# Designing a minibinder against a phage NUDIX hydrolase

This site on a NUDIX hydrolase from an unclassified Caudoviricetes phage poses a mixed chemical problem. Hydrophobic side chains on its strands lie among charged residues and exposed backbone, and a binder that covers them must compensate any polar group it takes away from water.

Target sequence: MTKVAVAGVIVKDGRHVLLGKRIGGIIDGYYVLPGGKLEDEESLKECLIRETLEETHLELKNISTNIAYREPDIKGFRFLMIYFRADVVDADALVNSEPDKCEGWGWYDIHDLPSPCWDLDPIKQFYPSALIKKKAI

Starting binder, 94 residues: MKKKDLEELIENLEKISKYVDLKVSYKDKKLELILKSGGEKYKLILNEKEIKKLYKLYKKAKKDFEKLGNEQRFRQRAAVIGAFIRVEVKKRQQ

Here is the predicted structure of the unmutated complex.
Amino acid sequence: MTKVAVAGVIVKDGRHVLLGKRIGGIIDGYYVLPGGKLEDEESLKECLIRETLEETHLELKNISTNIAYREPDIKGFRFLMIYFRADVVDADALVNSEPDKCEGWGWYDIHDLPSPCWDLDPIKQFYPSALIKKKAI
Amino acid sequence: MKKKDLEELIENLEKISKYVDLKVSYKDKKLELILKSGGEKYKLILNEKEIKKLYKLYKKAKKDFEKLGNEQRFRQRAAVIGAFIRVEVKKRQQ
């Protein structure tokens, strides 16, 4: 049966989204949202809260009532990604709790997102004006 | 799987079928789900073990959206279940 993962479009000041640069795995070097695999004893929102706390020490508020989703296929591994939008209680509490898996977390302007961004489509579903930073030529 | 849990699942799949083009039938201990979405048809047939796993996902979606108004809670539950059906059908085709 299909595996489910949950991630968060976490925003401060109505403008900056939380992204971290992945270390290792298939999406090494991509900017990603905080999140992880859904476990048996938790709800979708509980999964988001747990994964965000474990990865960043951030506490969430105003978790959205609607979702976005993706159906990734990474070299024959298909799974369901479910996304909530959320605000952060205290953006300055940010800690990179898993430095072997993430180079660091940052707050990025929604109109100037870093590249490559694994989770661009769900960010755009909540924020249609979201834009990737253009590289200088 | 308990009979009452199966009945709860089927009843709620039928409720969300008002918000997504989903046909639900249960016969011979198999649950058949036919989803029409984005011009595509997705047919998923679940055995008893798989029905139990779908029930667990349904319960999580039920819990997370229960405080929404009637229409909105079923629309969000339908979104989760519909996406799951599409992914599972595509996975089985690989």
């Amino acid at each position: 049966m299909t595996k489910v993962a949950v991630a968060g479009v976490i925003v401060k000041d109505g403008r900056h989204v939380l992204l971290g640069k992945r270390i290792g795995g298939i999406i090494d070097g991509y900017y990603v949202l905080p999140g992880g695999k859904l476990e048996d004893e938790e709800s979708l929102k509980e999964c988001l809260i747990r994964e965000t706390l474990e990865e960043t020490h951030l506490e969430l508020k105003n978790i959205s009532t609607n979702i976005a989703y993706r159906e990734p296929d990474i070299k024959g591994f298909r799974f369901l990604m479910i996304y909530f939008r959320a605000d952060v209680v205290d953006a300055d509490a940010l800690v990179n709790s898993e430095p072997d898996k993430c180079e660091g977390w940052g707050w990025y302007d929604i109109h100037d997102l870093p590249s490559p961004c694994w989770d661009l489509d769900p960010i755009k579903q909540f924020y249609p004006s979201a834009l990737i930073k253009k590289k200088a030529i | 799987m308990k009979k009452k849990d199966l009945e709860e699942l089927i009843e709620n799949l039928e409720k969300i079928s008002k918000y997504v083009d989903l046909k639900v039938s249960y016969k011979d201990k198999k649950l058949e789900l036919i989803l029409k979405s984005g011009g595509e048809k997705y047919k998923l047939i679940l055995n008893e073990k798989e029905i139990k796993k779908l029930y667990k996902l349904y319960k999580k979606a039920k819990k997370d959206f229960e405080k929404l108004g009637n229409e909105q809670r079923f629309r969000q539950r339908a979104a989760v279940i519909g996406a799951f059906i599409r992914v599972e059908v595509k996975k089985r085709q690989q």

The binder meets the target mainly through helices 2 and 3. All structures and outcomes here are computed predictions, so experiments might show something different. Each variant is compared with the working design, the best one up to that point.

## V80Y

Does V80Y make the binder stick better to the target? No, predicted binding is far worse. Binder V80, in helix 3, rests against target I82, and the tyrosine variant has no reliably modelled binding position. The larger, partly polar ring probably fits poorly against this hydrophobic strand.

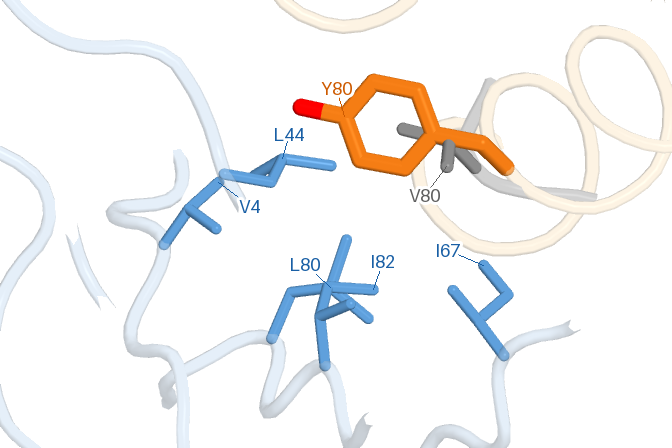
V80Y near target V4, L44, I67, L80 and I82, with the old side chain gray, the new one orange and target residues blue. Dashes in these pictures mark polar contacts in a single prediction; only those that persist from model to model count as bonds in the text.

## E88G

Up, down or flat: where does binding go after E88G? Sharply down, in the prediction. In helix 3, binder E88 touches target M1 and hydrogen-bonds to the side chain and backbone of target T2. Glycine removes the carboxylate and may also loosen the helix, and no convincing complex emerges.

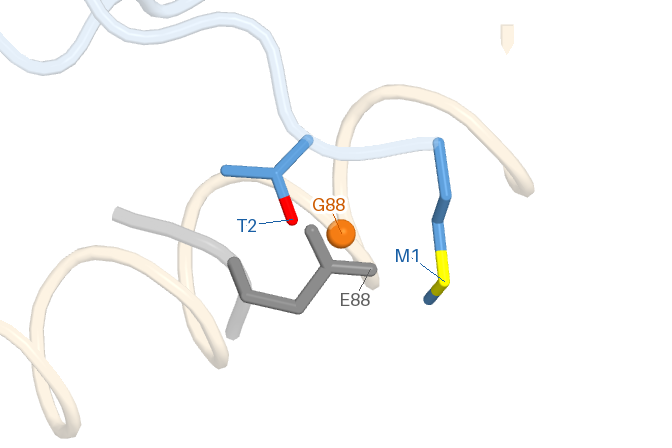
E88G beside target M1 and T2.

## R86Y

Does R86Y strengthen, weaken or preserve binding? It weakens it greatly, by this estimate. Binder R86, in helix 3, forms a salt bridge with target E71 and a hydrogen bond with target Y69. Tyrosine cannot supply the positive charge, which may be why the variant's placement is uncertain.

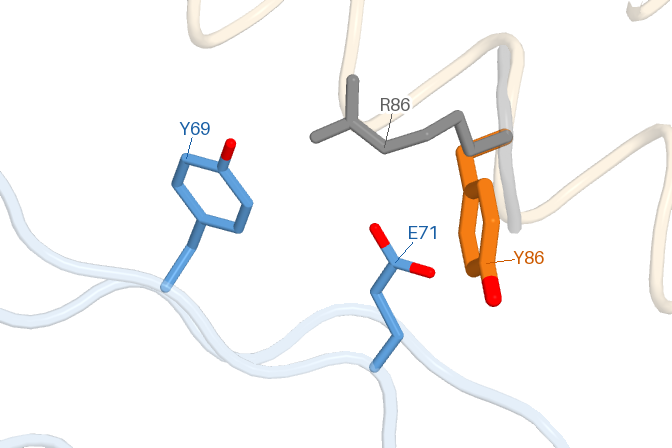
R86Y laid onto the earlier design's pose, with target Y69 and E71.

## E50F and K53L

Would a variant with E50F and K53L lose its grip? Yes, its modelled grip loosens severely. Both original residues, in binder helix 2, lie against target M1. Hydrophobic replacements might seem suited to methionine, yet the pair yields no dependable complex. The contacts do not explain why, and neither substitution can be blamed alone.

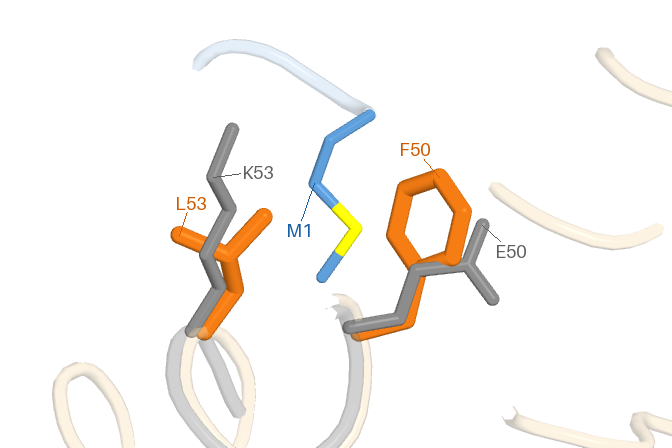
E50F and K53L around target M1.

## F84I and K91E

What do F84I and K91E mean for binding? Much reduced binding is predicted. In helix 3, binder F84 covers target M1 and T2, while binder K91 hydrogen-bonds to the M1 backbone and touches target R78. The variant cannot be placed with confidence. Losing the broad ring, the hydrogen-bond donor or both could be responsible.

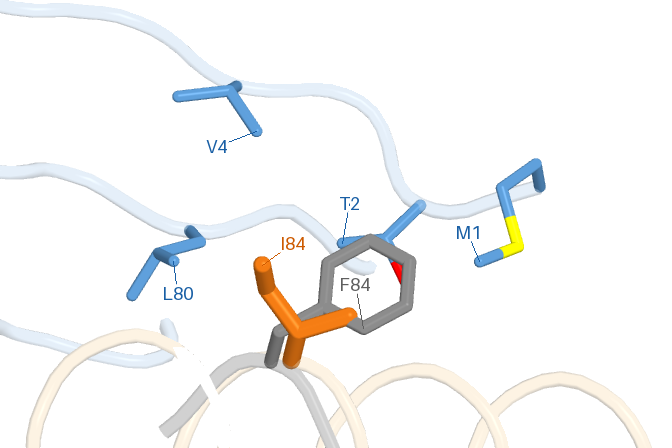
F84I with target M1, T2, V4 and L80.

## R86F

Does R86F help the binder hold the target? No, it makes computed binding far worse, leaving no trustworthy bound arrangement. Phenylalanine can reproduce neither arginine's salt bridge to target E71 nor its hydrogen bond to target Y69. Together with R86Y, this suggests that a neutral ring is a poor match here.

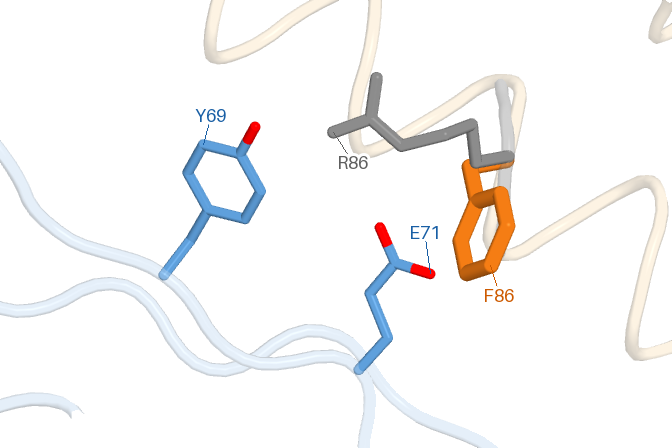
R86F overlaid on the earlier design's pose, beside target Y69 and E71.

## D64N and F84W

Is binding up, down or flat after D64N and F84W? Far down, as modelled, with no clear docking position. Binder D64, in helix 2, hydrogen-bonds to target S43 and the backbone of L44 and K45. These begin a target helix, where a negative charge is generally welcome. Asparagine lacks that charge, and tryptophan may crowd target M1 and T2, but the effects are not separated.

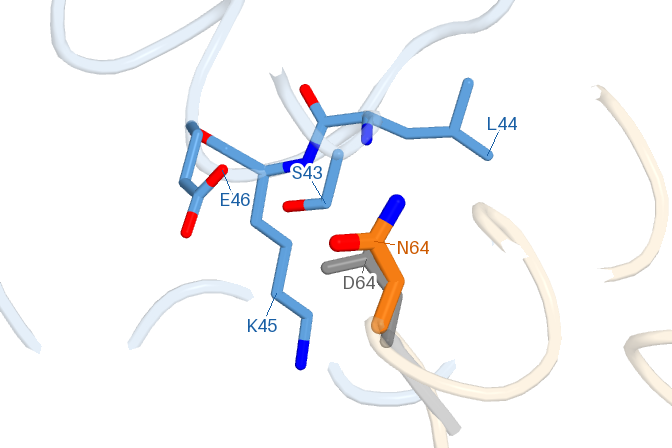
D64N laid onto the earlier design's pose, with target S43, L44, K45 and E46.

## D64Q and E88Q

Do D64Q and E88Q strengthen, weaken or preserve binding? They weaken it heavily, by this estimate, and the bound arrangement becomes uncertain. The original carboxylates accept hydrogen bonds around target S43 and T2, respectively. Neutral glutamine may be a poorer partner, and it is also longer than aspartate. Either substitution could account for the loss.

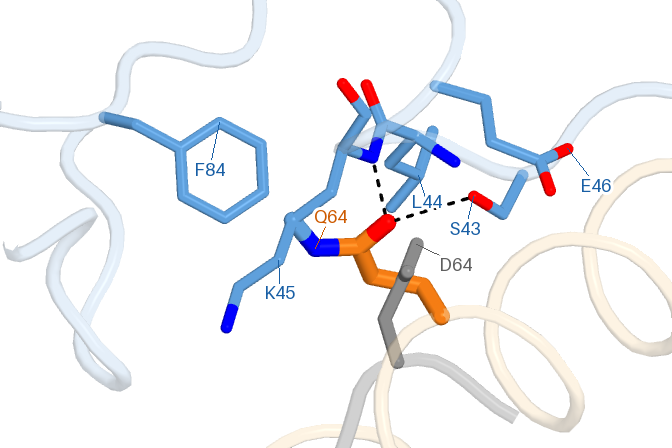
D64Q near target S43, L44, K45, E46 and F84.

## V87L and K90L

Would V87L with K90L cost the binder its grip? Yes, a far looser grip is expected. In helix 3, binder V87 nestles among target T2, E71, R78 and F79, while binder K90 pairs with E71 but sits near the like charge of R78. The variant finds no credible placement. Crowding or the lost salt bridge may outweigh any relief from repulsion.

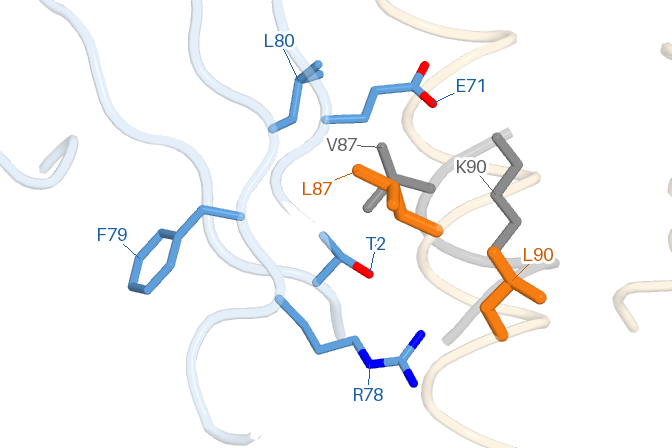
V87L and K90L among target T2, E71, R78, F79 and L80.

## A61L and L68D

What do A61L and L68D mean for binding? Greatly enhanced binding is predicted. Binder A61, in helix 2, has no consistent target contact, whereas leucine just grazes target L44. In a binder loop, L68 lies against target T65, while aspartate makes no lasting contact. Elsewhere, binder L46 now reaches target M1.

These small shifts hardly explain so large a gain, and neither substitution can take the credit alone. Both enter the working design.

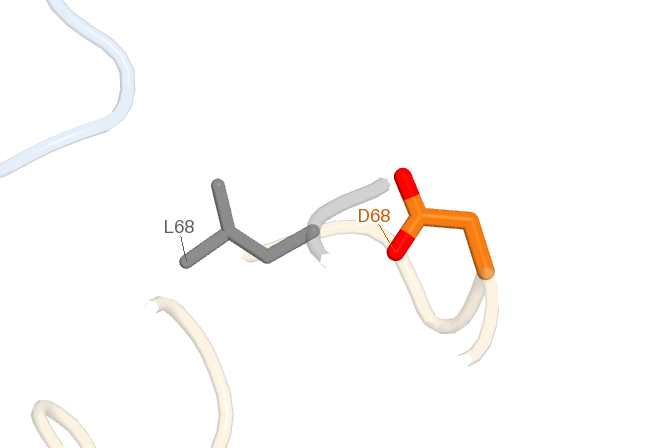
L68D, with the old binder laid onto the new pose and no target residue close enough to draw.

## E88Y

Does E88Y make the binder stick better? No, predicted binding is much worse. In the working design, binder E88 still touches target M1 and hydrogen-bonds with T2, but the tyrosine variant has no reliable placement. Since both glycine and a large ring fare badly, the carboxylate's hydrogen bonding probably matters.

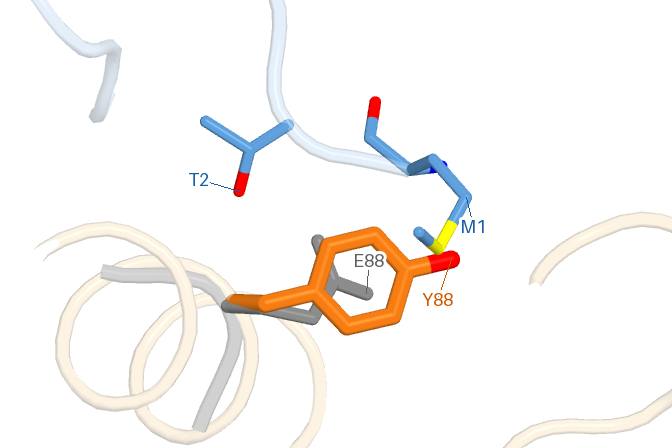
E88Y overlaid on the earlier design's pose, with target M1 and T2.

## R86K

Up, down or flat: what follows R86K? Computed binding goes steeply down. Like arginine, lysine touches target E71 and forms a salt bridge with it, and binder L61 even settles against target L44. The contacts therefore leave the loss unexplained. With both aromatic variants also losing, arginine's reach and flat guanidinium group may matter beyond its charge.

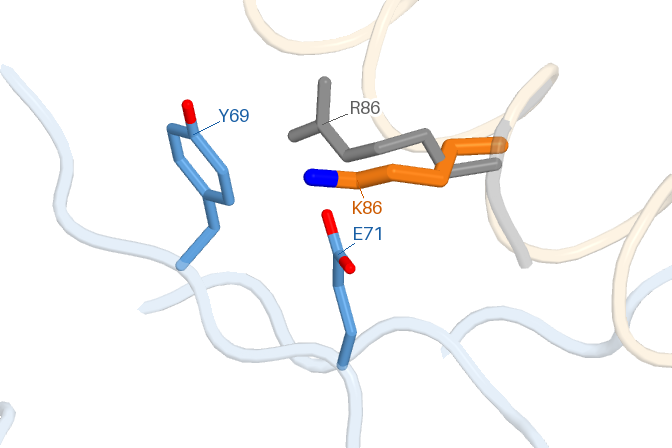
R86K beside target Y69 and E71.

## L46W

Does L46W strengthen, weaken or preserve binding? It weakens it greatly, according to the prediction. Binder L46, in strand 3, contacts target M1, and so does tryptophan. The bulky ring may disturb nearby packing, though the contacts reveal no cause.

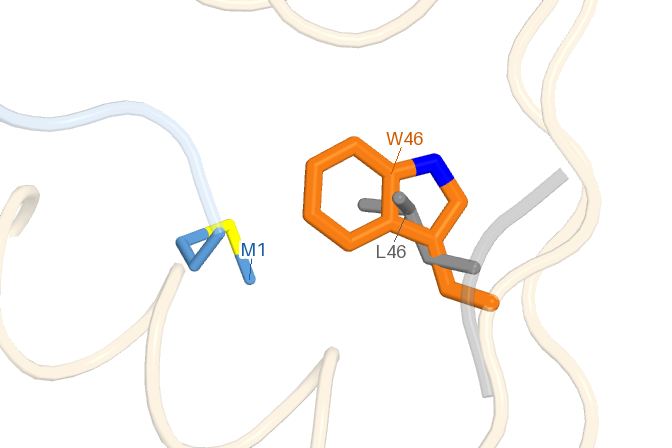
Binder substitution L46W beside target M1.

## K53E

Would the K53E variant lose its grip? No, its predicted grip tightens. Binder position 53 touches target M1 before and after the charge reversal. Meanwhile, binder F84 gains contact with target V4, and binder L46 leaves M1. Glutamate might suit the target's positive amino terminus, although no salt bridge appears, or the shifted packing might help. K53E joins the working design.

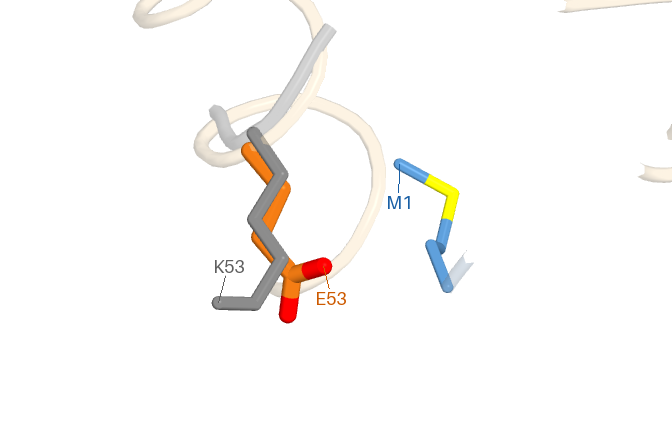
K53E beside target M1.

## E88V

What is the consequence of E88V for binding? Modelled binding is much reduced. Valine lies against target M1 and T2, and binder V80 gains contact with target I67, but glutamate's hydrogen bonds to T2 disappear. As with glycine and tyrosine, the likely cost is that polar network, which extra packing does not seem to repay.

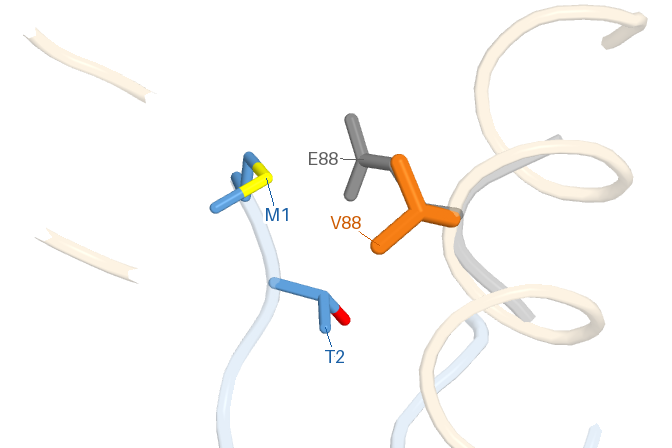
E88V with target M1 and T2.

## Q76N

Does Q76N help the binder stick to the target? Yes, it improves predicted binding. In helix 3, binder Q76 touches target N66 and hydrogen-bonds to the backbone of I67. The shorter asparagine bonds to the backbone of target T65 instead. Binder R86 also regains its hydrogen bond to target Y69, while binder K91 loses contact with target R78. The shorter amide may let the helix seat better, and Q76N is kept.

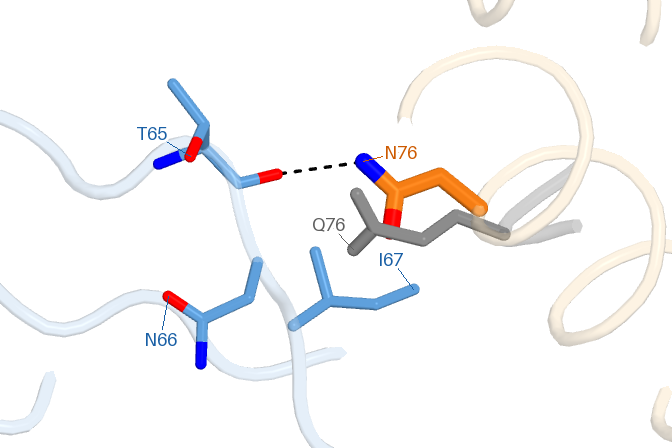
Q76N near target T65, N66 and I67.

## What this target wants from a binder

The best design carries K53E, A61L, L68D and Q76N. It is predicted to bind far better than the starting design, with a confidently modelled interface.

Final sequence: MKKKDLEELIENLEKISKYVDLKVSYKDKKLELILKSGGEKYKLILNEKEIKELYKLYKKLKKDFEKDGNEQRFRNRAAVIGAFIRVEVKKRQQ

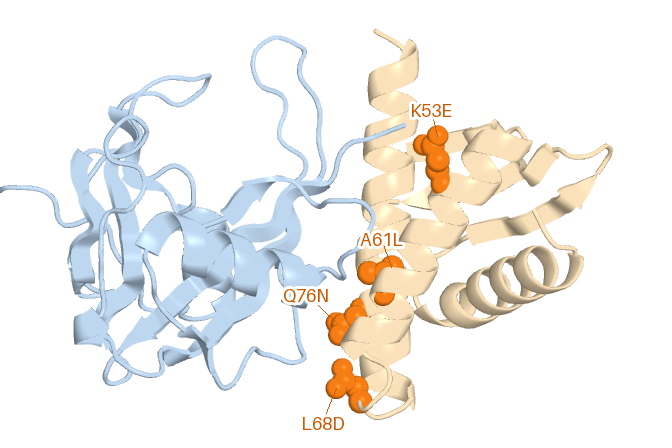
The whole final complex, with the target pale blue, the binder pale orange and side chains that differ from the start as orange spheres.

The predictions favor a hydrophobic centre bordered by specific polar groups. The clearest preferences are binder E88, whose carboxylate hydrogen-bonds to target T2, and binder R86, which engages target E71 and Y69. Between the chains, they favor compact V80 on the binder against target I82. Binder D64 at the start of the target helix, F84 and V87 near the target's first residues, and basic K90 and K91 also look worth keeping, although they are changed only in paired substitutions. Binder K60, K63, F65 and A83 make further contacts but remain untested.

The predicted gains come from around this core: glutamate at binder position 53, a short amide at 76, and L61 together with D68, which in the final complex touch target L44 and T65, respectively. The predictions argue against the aromatic replacements tried at binder positions 46, 80, 86 and 88, against trading the hydrogen bonds of E88 for hydrophobic contact, and against treating lysine as a stand-in for R86.